The starting design is a nanobody lying against the ATP synthase epsilon chain of Alphaproteobacteria.

Target: MSAGLIKTKIISPDQEIYSGNSEMVVLPGEEGDFAAMFEHAPLITYLRAGKIEVFELDNSDKIVYFVSGGFVKVEDNICMIMVDYIKKFSDIDVKSNEEKISQLLNQVDEEKDDSLKSSLLNSIDLLKSENSFALEH

Starting nanobody: QVQLQESGGGLVQPGGSLRLSCAASGSTSSIFAMGWYRQAPGKQRELVAAIPSSGRTYYADSVKGRFTISRDNAKNTVYLQMNSLKPEDTAVYYCTAVDRRDGKEYWGQGTQVTVSS

The two are predicted to dock like this:
Amino acid sequence: MSAGLIKTKIISPDQEIYSGNSEMVVLPGEEGDFAAMFEHAPLITYLRAGKIEVFELDNSDKIVYFVSGGFVKVEDNICMIMVDYIKKFSDIDVKSNEEKISQLLNQVDEEKDDSLKSSLLNSIDLLKSENSFALEH
Amino acid sequence: QVQLQESGGGLVQPGGSLRLSCAASGSTSSIFAMGWYRQAPGKQRELVAAIPSSGRTYYADSVKGRFTISRDNAKNTVYLQMNSLKPEDTAVYYCTAVDRRDGKEYWGQGTQVTVSS
Repeated sequence: MSAGLIKTKIISPDQEIYSGNSEMVVLPGEEGDFAAMFEHAPLITYLRAGKIEVFELDNSDKIVYFVSGGFVKVEDNICMIMVDYIKKFSDIDVKSNEEKISQLLNQVDEEKDDSLKSSLLNSIDLLKSENSFALEH
Repeated sequence: QVQLQESGGGLVQPGGSLRLSCAASGSTSSIFAMGWYRQAPGKQRELVAAIPSSGRTYYADSVKGRFTISRDNAKNTVYLQMNSLKPEDTAVYYCTAVDRRDGKEYWGQGTQVTVSS
């Protein structure tokens, strides 16, 4: 059943997060949202932090993911999305993230290695972005 | 090549209604999907509503129940009926169409909708 559908894959370094045939996938392109659909023109572009929305033909509910960024390649009716960090919207726990941020801030205060401190701060920024996304939706 | 022209934008009070229209011209025989995006000042462009080739309608959560997208295939025109308008609906609204031949999403120049008392 491929008429009007684009094959969509969302992949992280460790695993395949999503694989299916979608009527539409809305992606957070660097210049704003765009939609990948059946026979979309070839493109390769980076994704900003934001949401990916997957619209399946036989399911009235969209599937929503938060991503920290990534890239997408659309070619030959395949939408291949590669991300480093991804979480399904329903799995975001704002309260748990706030606790993790507090723990990481304490670790930043104790850390003397600039490289490790920068990594901790990036983790904090990611969790803050995830919470901001969840609270806006 | 597809050209899109939006109309129907303007100033309206909260709780009011507007009907946006978007007519496609040019090589329109292979248009298979149409939709509406919006962009408020300082915000990222977001999808508002779409009609893909199936004819099924899709809406952003923020407008579901208030906005209705419809399509007149004979006129290659898409409409957006916007009811119960709120100040947060203030944005430039862009019509889009997807052409099956080249797979590209074509964009209109936008029409301003302002919801203010």

Numbering runs sequentially along each chain, without an antibody scheme. The binder's framework meets the target around Glu31 to Asp33, CDR2 faces target Glu23 and Met24, and CDR1 and CDR3 lie near target Met37 to Ala41. All structures and outcomes here are computed predictions of the interface, not measurements. Each trial makes one swap in the current lead, initially this design.

Binder Ser53, in CDR2, has no steady target contact. Suppose S53R were present: would this be a poorer binder? Prediction: yes, much poorer. The arginine variant finds no reliable placement, perhaps because a long, charged side chain is hard to accommodate here.

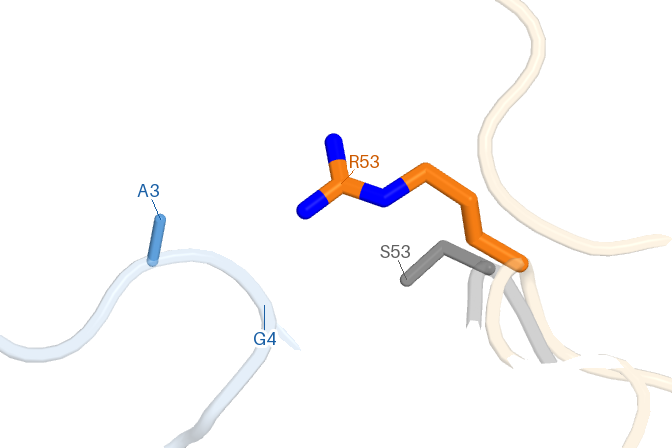
S53R near target Ala3 and Gly4, with the old side chain gray, the new one orange and target residues blue. Here and below, any dashes link polar atoms that lie close in one sampled model; the text goes by what most predictions agree on, which may be fewer bonds.

Binder Tyr58, in CDR2, hydrogen-bonds to target Glu23 and rests against it, Met24 and Phe55. Is Y58F a gain, a loss or a wash? Prediction: a large loss, with the docking left uncertain. Phenylalanine lacks the hydroxyl, whose bond this starting design may depend on.

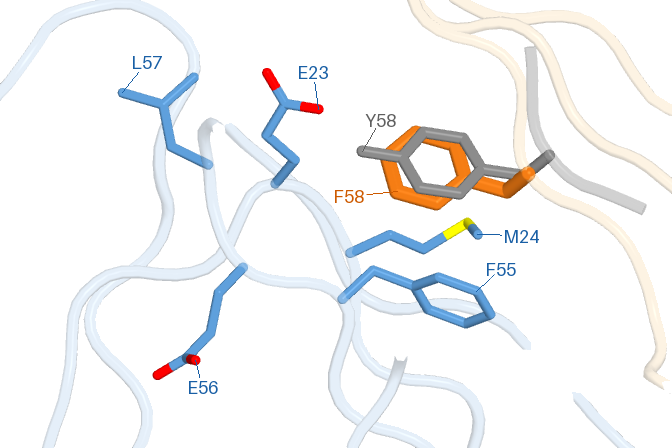
Y58F with target Glu23, Met24 and Phe55.

Binder Phe32, in CDR1, leans on target Met37 and Phe38. What is the binding outcome of F32Y? Prediction: a reduction. No dependable arrangement emerges, so the added hydroxyl's role is unclear.

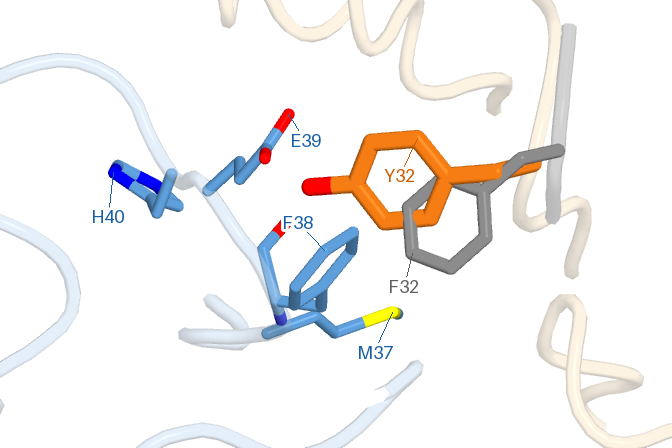
F32Y laid onto the earlier design's pose, beside target Met37 to His40.

Next door, binder Ala33 touches target Met37. Would A33L strengthen the grip? Prediction: no, it weakens the grip sharply. The complex is poorly defined, and leucine may be too bulky for a space that a methyl group fits.

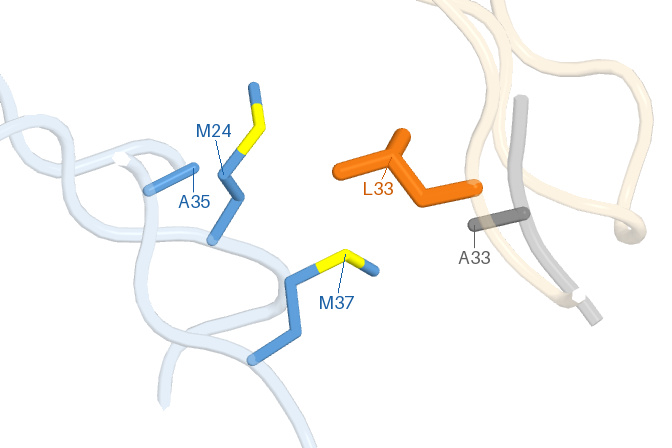
A33L with target Met24, Ala35 and Met37.

Binder Val98, in CDR3, only grazes target Met37. Can you tell whether V98Y affects binding? Prediction: it seems to, and binding improves greatly. Tyr98 lies against target Met37 and His40 and hydrogen-bonds to the backbone from Met37 through His40. Binder Leu47 also gains a backbone bond to target Asp33. Tyrosine probably spans a gap valine could not, bringing a polar tip to the loop. This becomes the current lead.

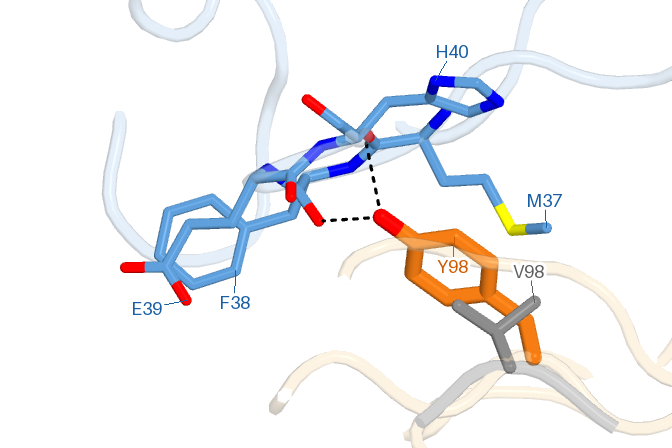
V98Y with target Met37, Phe38, Glu39 and His40.

In this lead, binder Phe32 touches target Gly4, Met37 and Phe38. Suppose F32Y were added: would binding suffer? Prediction: no, it is about as good as before. Tyr32 keeps Met37, gives up Phe38 and hydrogen-bonds to the Gly4 backbone, while binder Tyr59 gains a backbone bond to target Lys62. Gains and losses may cancel, and the lead keeps phenylalanine.

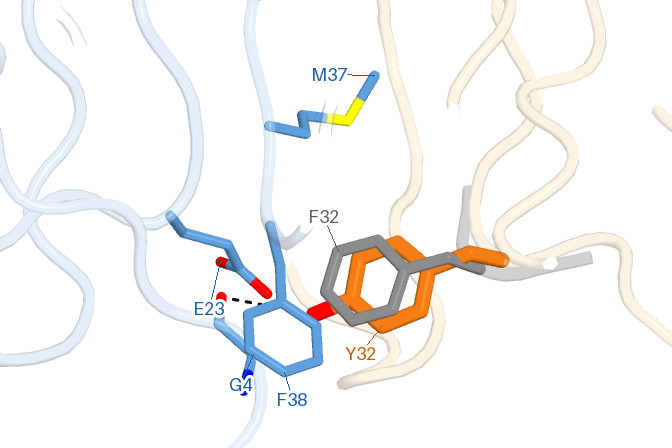
F32Y with target Gly4, Met37 and Phe38.

Binder Glu105, in CDR3, brushes target Ala35 and Met37. Is E105L a gain, a loss or a wash? Prediction: a large loss, with no trustworthy docking. Such light contacts don't explain it, though the glutamate might support the loop's shape or prefer solvent.

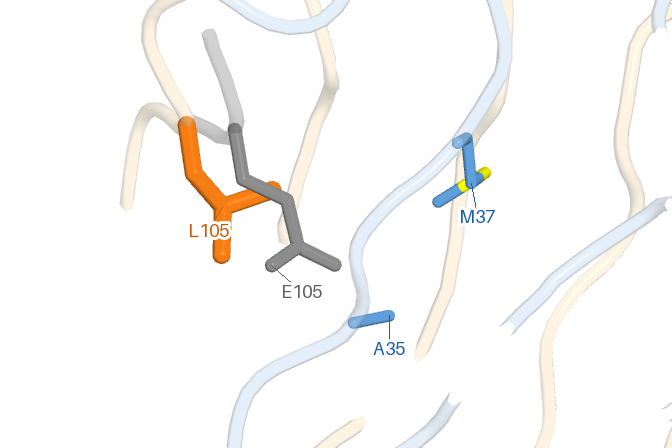
E105L with target Ala35 and Met37.

Binder Pro52, in CDR2, sits against target Glu23. What does P52Y do to binding? Prediction: a steep reduction. The variant has no settled position, possibly because tyrosine's large ring crowds this spot.

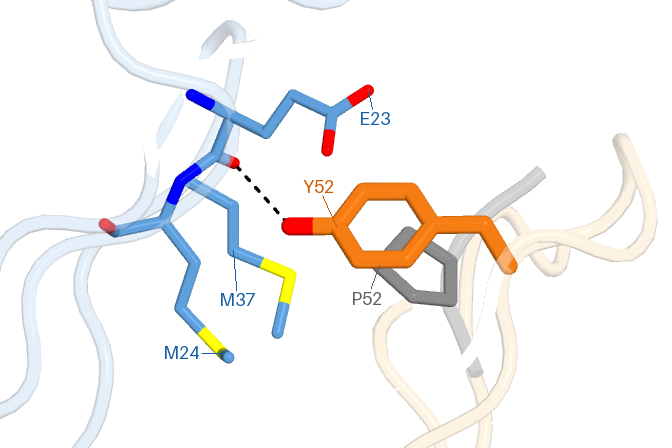
P52Y with target Glu23, Met24 and Met37.

Binder Asp102, in CDR3, hardly reaches target Ala41. Would D102F tighten the grip? Prediction: no, it weakens it greatly. Phe102 is just as remote, while binder Gln44 loses its bond to the target Gly32 backbone and binder Arg100 its salt bridge to target Glu39. An exposed hydrophobic ring may unsettle the loop while gaining nothing.

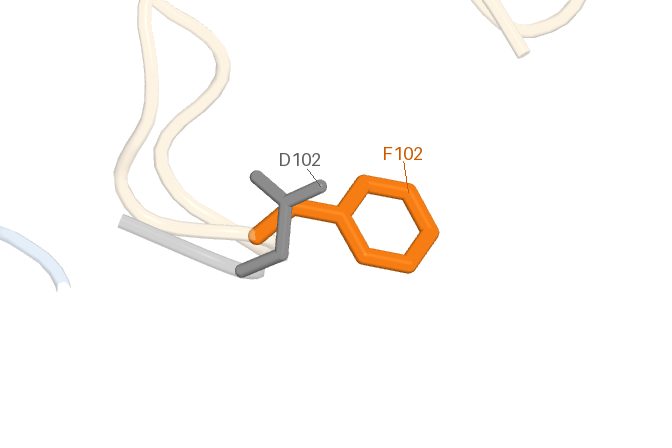
D102F, with no target residue close enough to draw.

Binder Gly103, also in CDR3, hydrogen-bonds backbone to backbone with target Ala41. Does G103D affect binding? Prediction: it seems to, and binding weakens severely. The fit becomes uncertain. Glycine may permit a backbone shape or close approach that aspartate cannot.

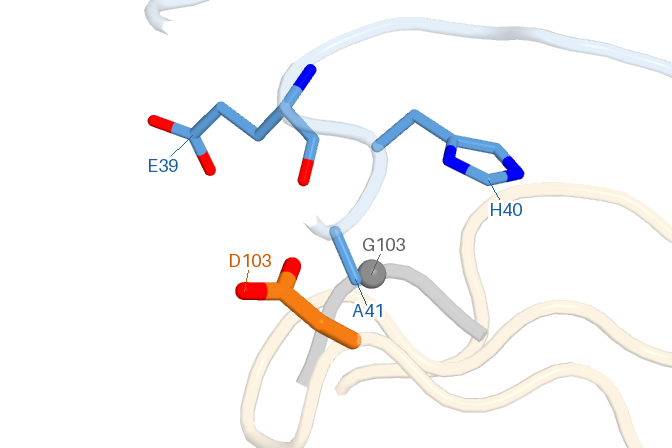
G103D laid onto the earlier design's pose, beside target Glu39, His40 and Ala41.

Binder Arg100, in CDR3, forms a salt bridge with target Glu39. Suppose R100L were present: would this be a poorer binder? Prediction: no, a better one. Leu100 settles against target Phe38. Hydrophobic contact plausibly repays more than an exposed salt bridge, even though binder Tyr98 loses its bond to the Glu39 backbone and binder Asp61 nears the like-charged target Glu53. The current lead now carries V98Y/R100L.

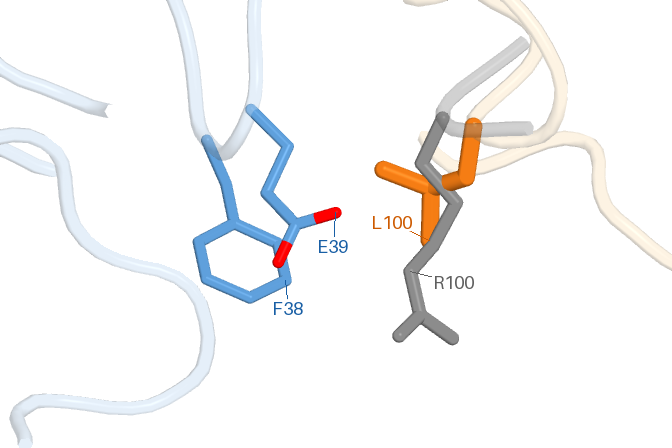
R100L with target Phe38 and Glu39.

Here binder Tyr58 hydrogen-bonds to target Glu23 and touches Met24 and Phe55. Is Y58F now a gain, a loss or a wash? Prediction: a wash. Phe58 contacts the same residues without the hydrogen bond. Binder Pro52 leaves Glu23, but binder Arg56 forms a salt bridge with it. That bridge, or the altered CDR3, may explain why the hydroxyl matters less than in the starting design. The lead keeps tyrosine.

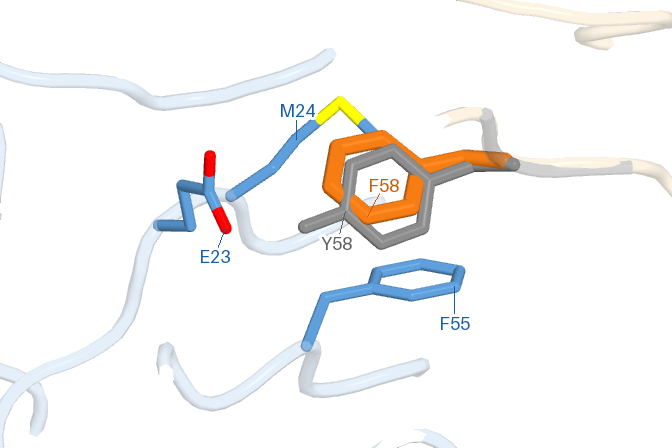
Y58F with target Glu23, Met24 and Phe55.

Binder Arg56, in CDR2, hydrogen-bonds to the backbone of target Glu56, Leu57 and Asn59. What is the outcome of R56K? Prediction: no meaningful shift. Lys56 makes the same bonds, suggesting that either long, positive donor suits this loop. Arginine stays.

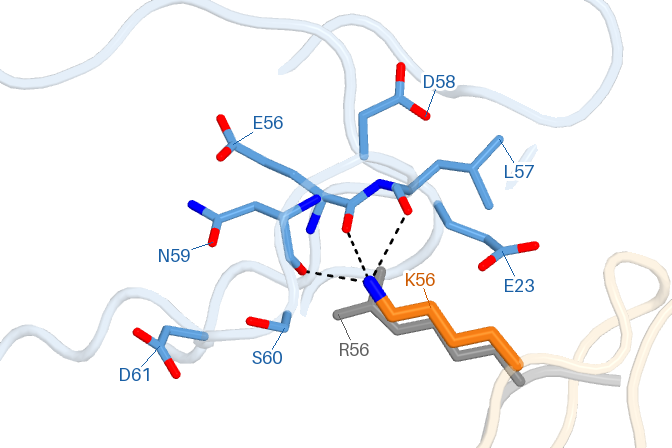
R56K with target Glu23 and the stretch from Glu56 to Asp61.

Back in CDR3, binder Asp102 skims target Ala41. Would D102R strengthen the grip? Prediction: no, binding stays roughly where it was. Arg102 also remains peripheral. Binder Lys104 loses contact with Ala41, and binder Asp61 moves away from target Glu53. Given the phenylalanine result, polarity seems to matter here more than the sign of the charge. The lead is unchanged.

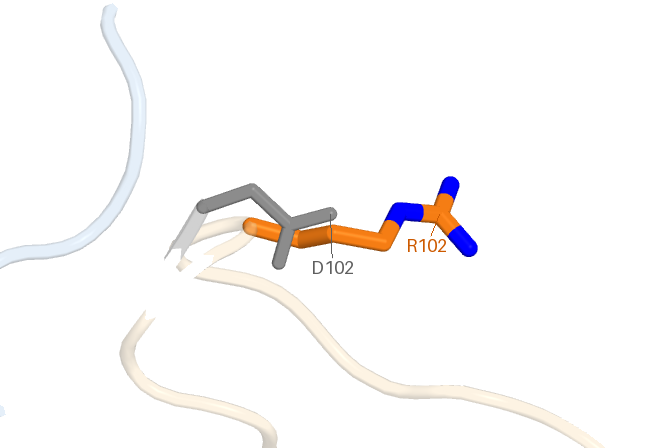
D102R, with no target residue near enough to show.

Binder Phe32 still touches target Gly4, Met37 and Phe38. Can you tell whether F32Y affects binding alongside V98Y/R100L? Prediction: it doesn't appear to. Tyr32 bonds to the Gly4 backbone and touches target Met1, Ala3 and Met37, but leaves Phe38. This again looks like an even exchange, and it is not carried forward.

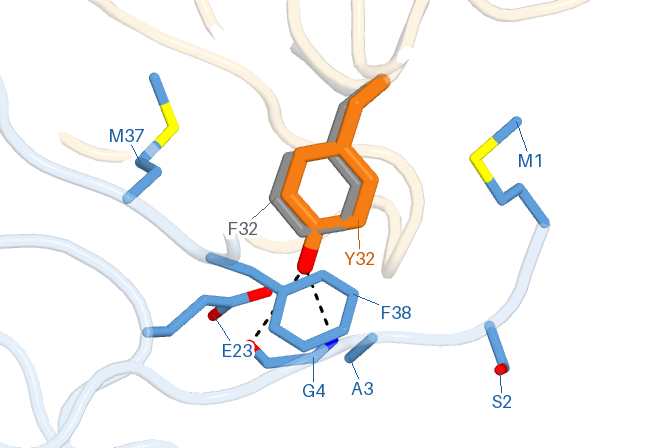
F32Y with target Met1 to Gly4, Met37 and Phe38.

Binder Tyr98 rests on target Met37 and His40 and bonds to the backbone of Met37, Phe38 and His40. Suppose Y98L were present: would binding be poorer? Prediction: yes, far poorer. Leu98 retains only the Met37 contact, and binder Lys104 leaves target Ala41. New contacts from binder Leu47 to target Met24 and binder Leu100 to target Glu39 do not compensate. Like valine, leucine presumably lacks the necessary reach and hydroxyl.

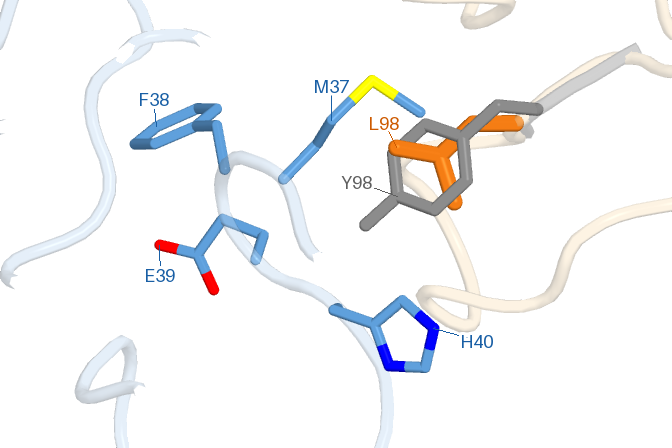
Y98L with target Met37 to His40.

Binder Pro52 lies against target Glu23. Is P52H a gain, a loss or a wash? Prediction: a wash. His52 scarcely meets Glu23. Binder Ser54 loses its bond to that glutamate and binder Ala50 leaves target Met24, while binder Arg56 gains a salt bridge to Glu23. Histidine may fit more easily than the larger tyrosine, though they were tried in different leads. Proline stays.

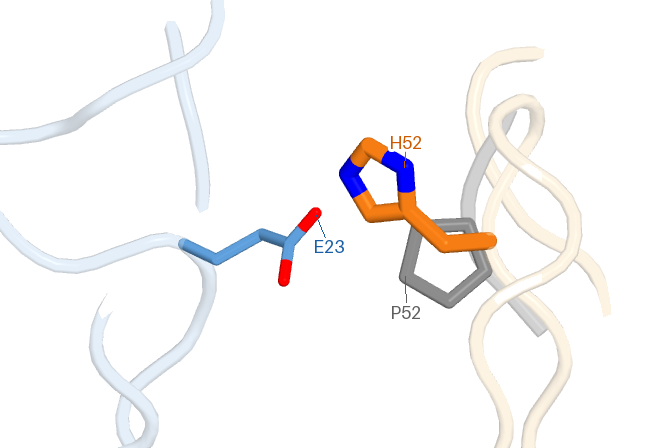
P52H with target Glu23.

The best design overall carries V98Y/R100L. It is predicted to bind far better than the start, with moderate confidence in the modelled interface.

Final nanobody: QVQLQESGGGLVQPGGSLRLSCAASGSTSSIFAMGWYRQAPGKQRELVAAIPSSGRTYYADSVKGRFTISRDNAKNTVYLQMNSLKPEDTAVYYCTAYDLRDGKEYWGQGTQVTVSS

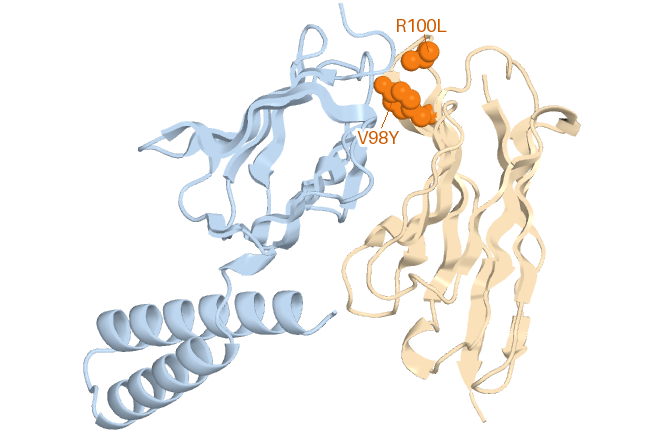
The final complex, with the target pale blue, the binder pale orange and the changed side chains as orange spheres.

So what does this target want? The predictions favor a binder that engages its Met37 to Ala41 loop: tyrosine at binder position 98 for backbone hydrogen bonds and ring contact, leucine at 100 against target Phe38, and glycine at 103 beside target Ala41. They favor keeping Phe32 and a small Ala33 against target Met37, with Tyr32 tolerated only in designs carrying Tyr98.

In CDR2, the modelled interface uses an aromatic ring at 58 against target Met24 and Phe55, a polar partner for target Glu23, and arginine or lysine at 56. Framework Gln44, Arg45 and Leu47 hold the target's Glu31 to Asp33 backbone, and binder Asp61 pairs with target Lys51 and Lys62, though none of these binder positions was varied.

The predictions disfavor extra bulk at binder position 33, tyrosine at 52, arginine at 53, valine or leucine at 98, aspartate at 103, and hydrophobic replacements for the charged residues at 102 and 105.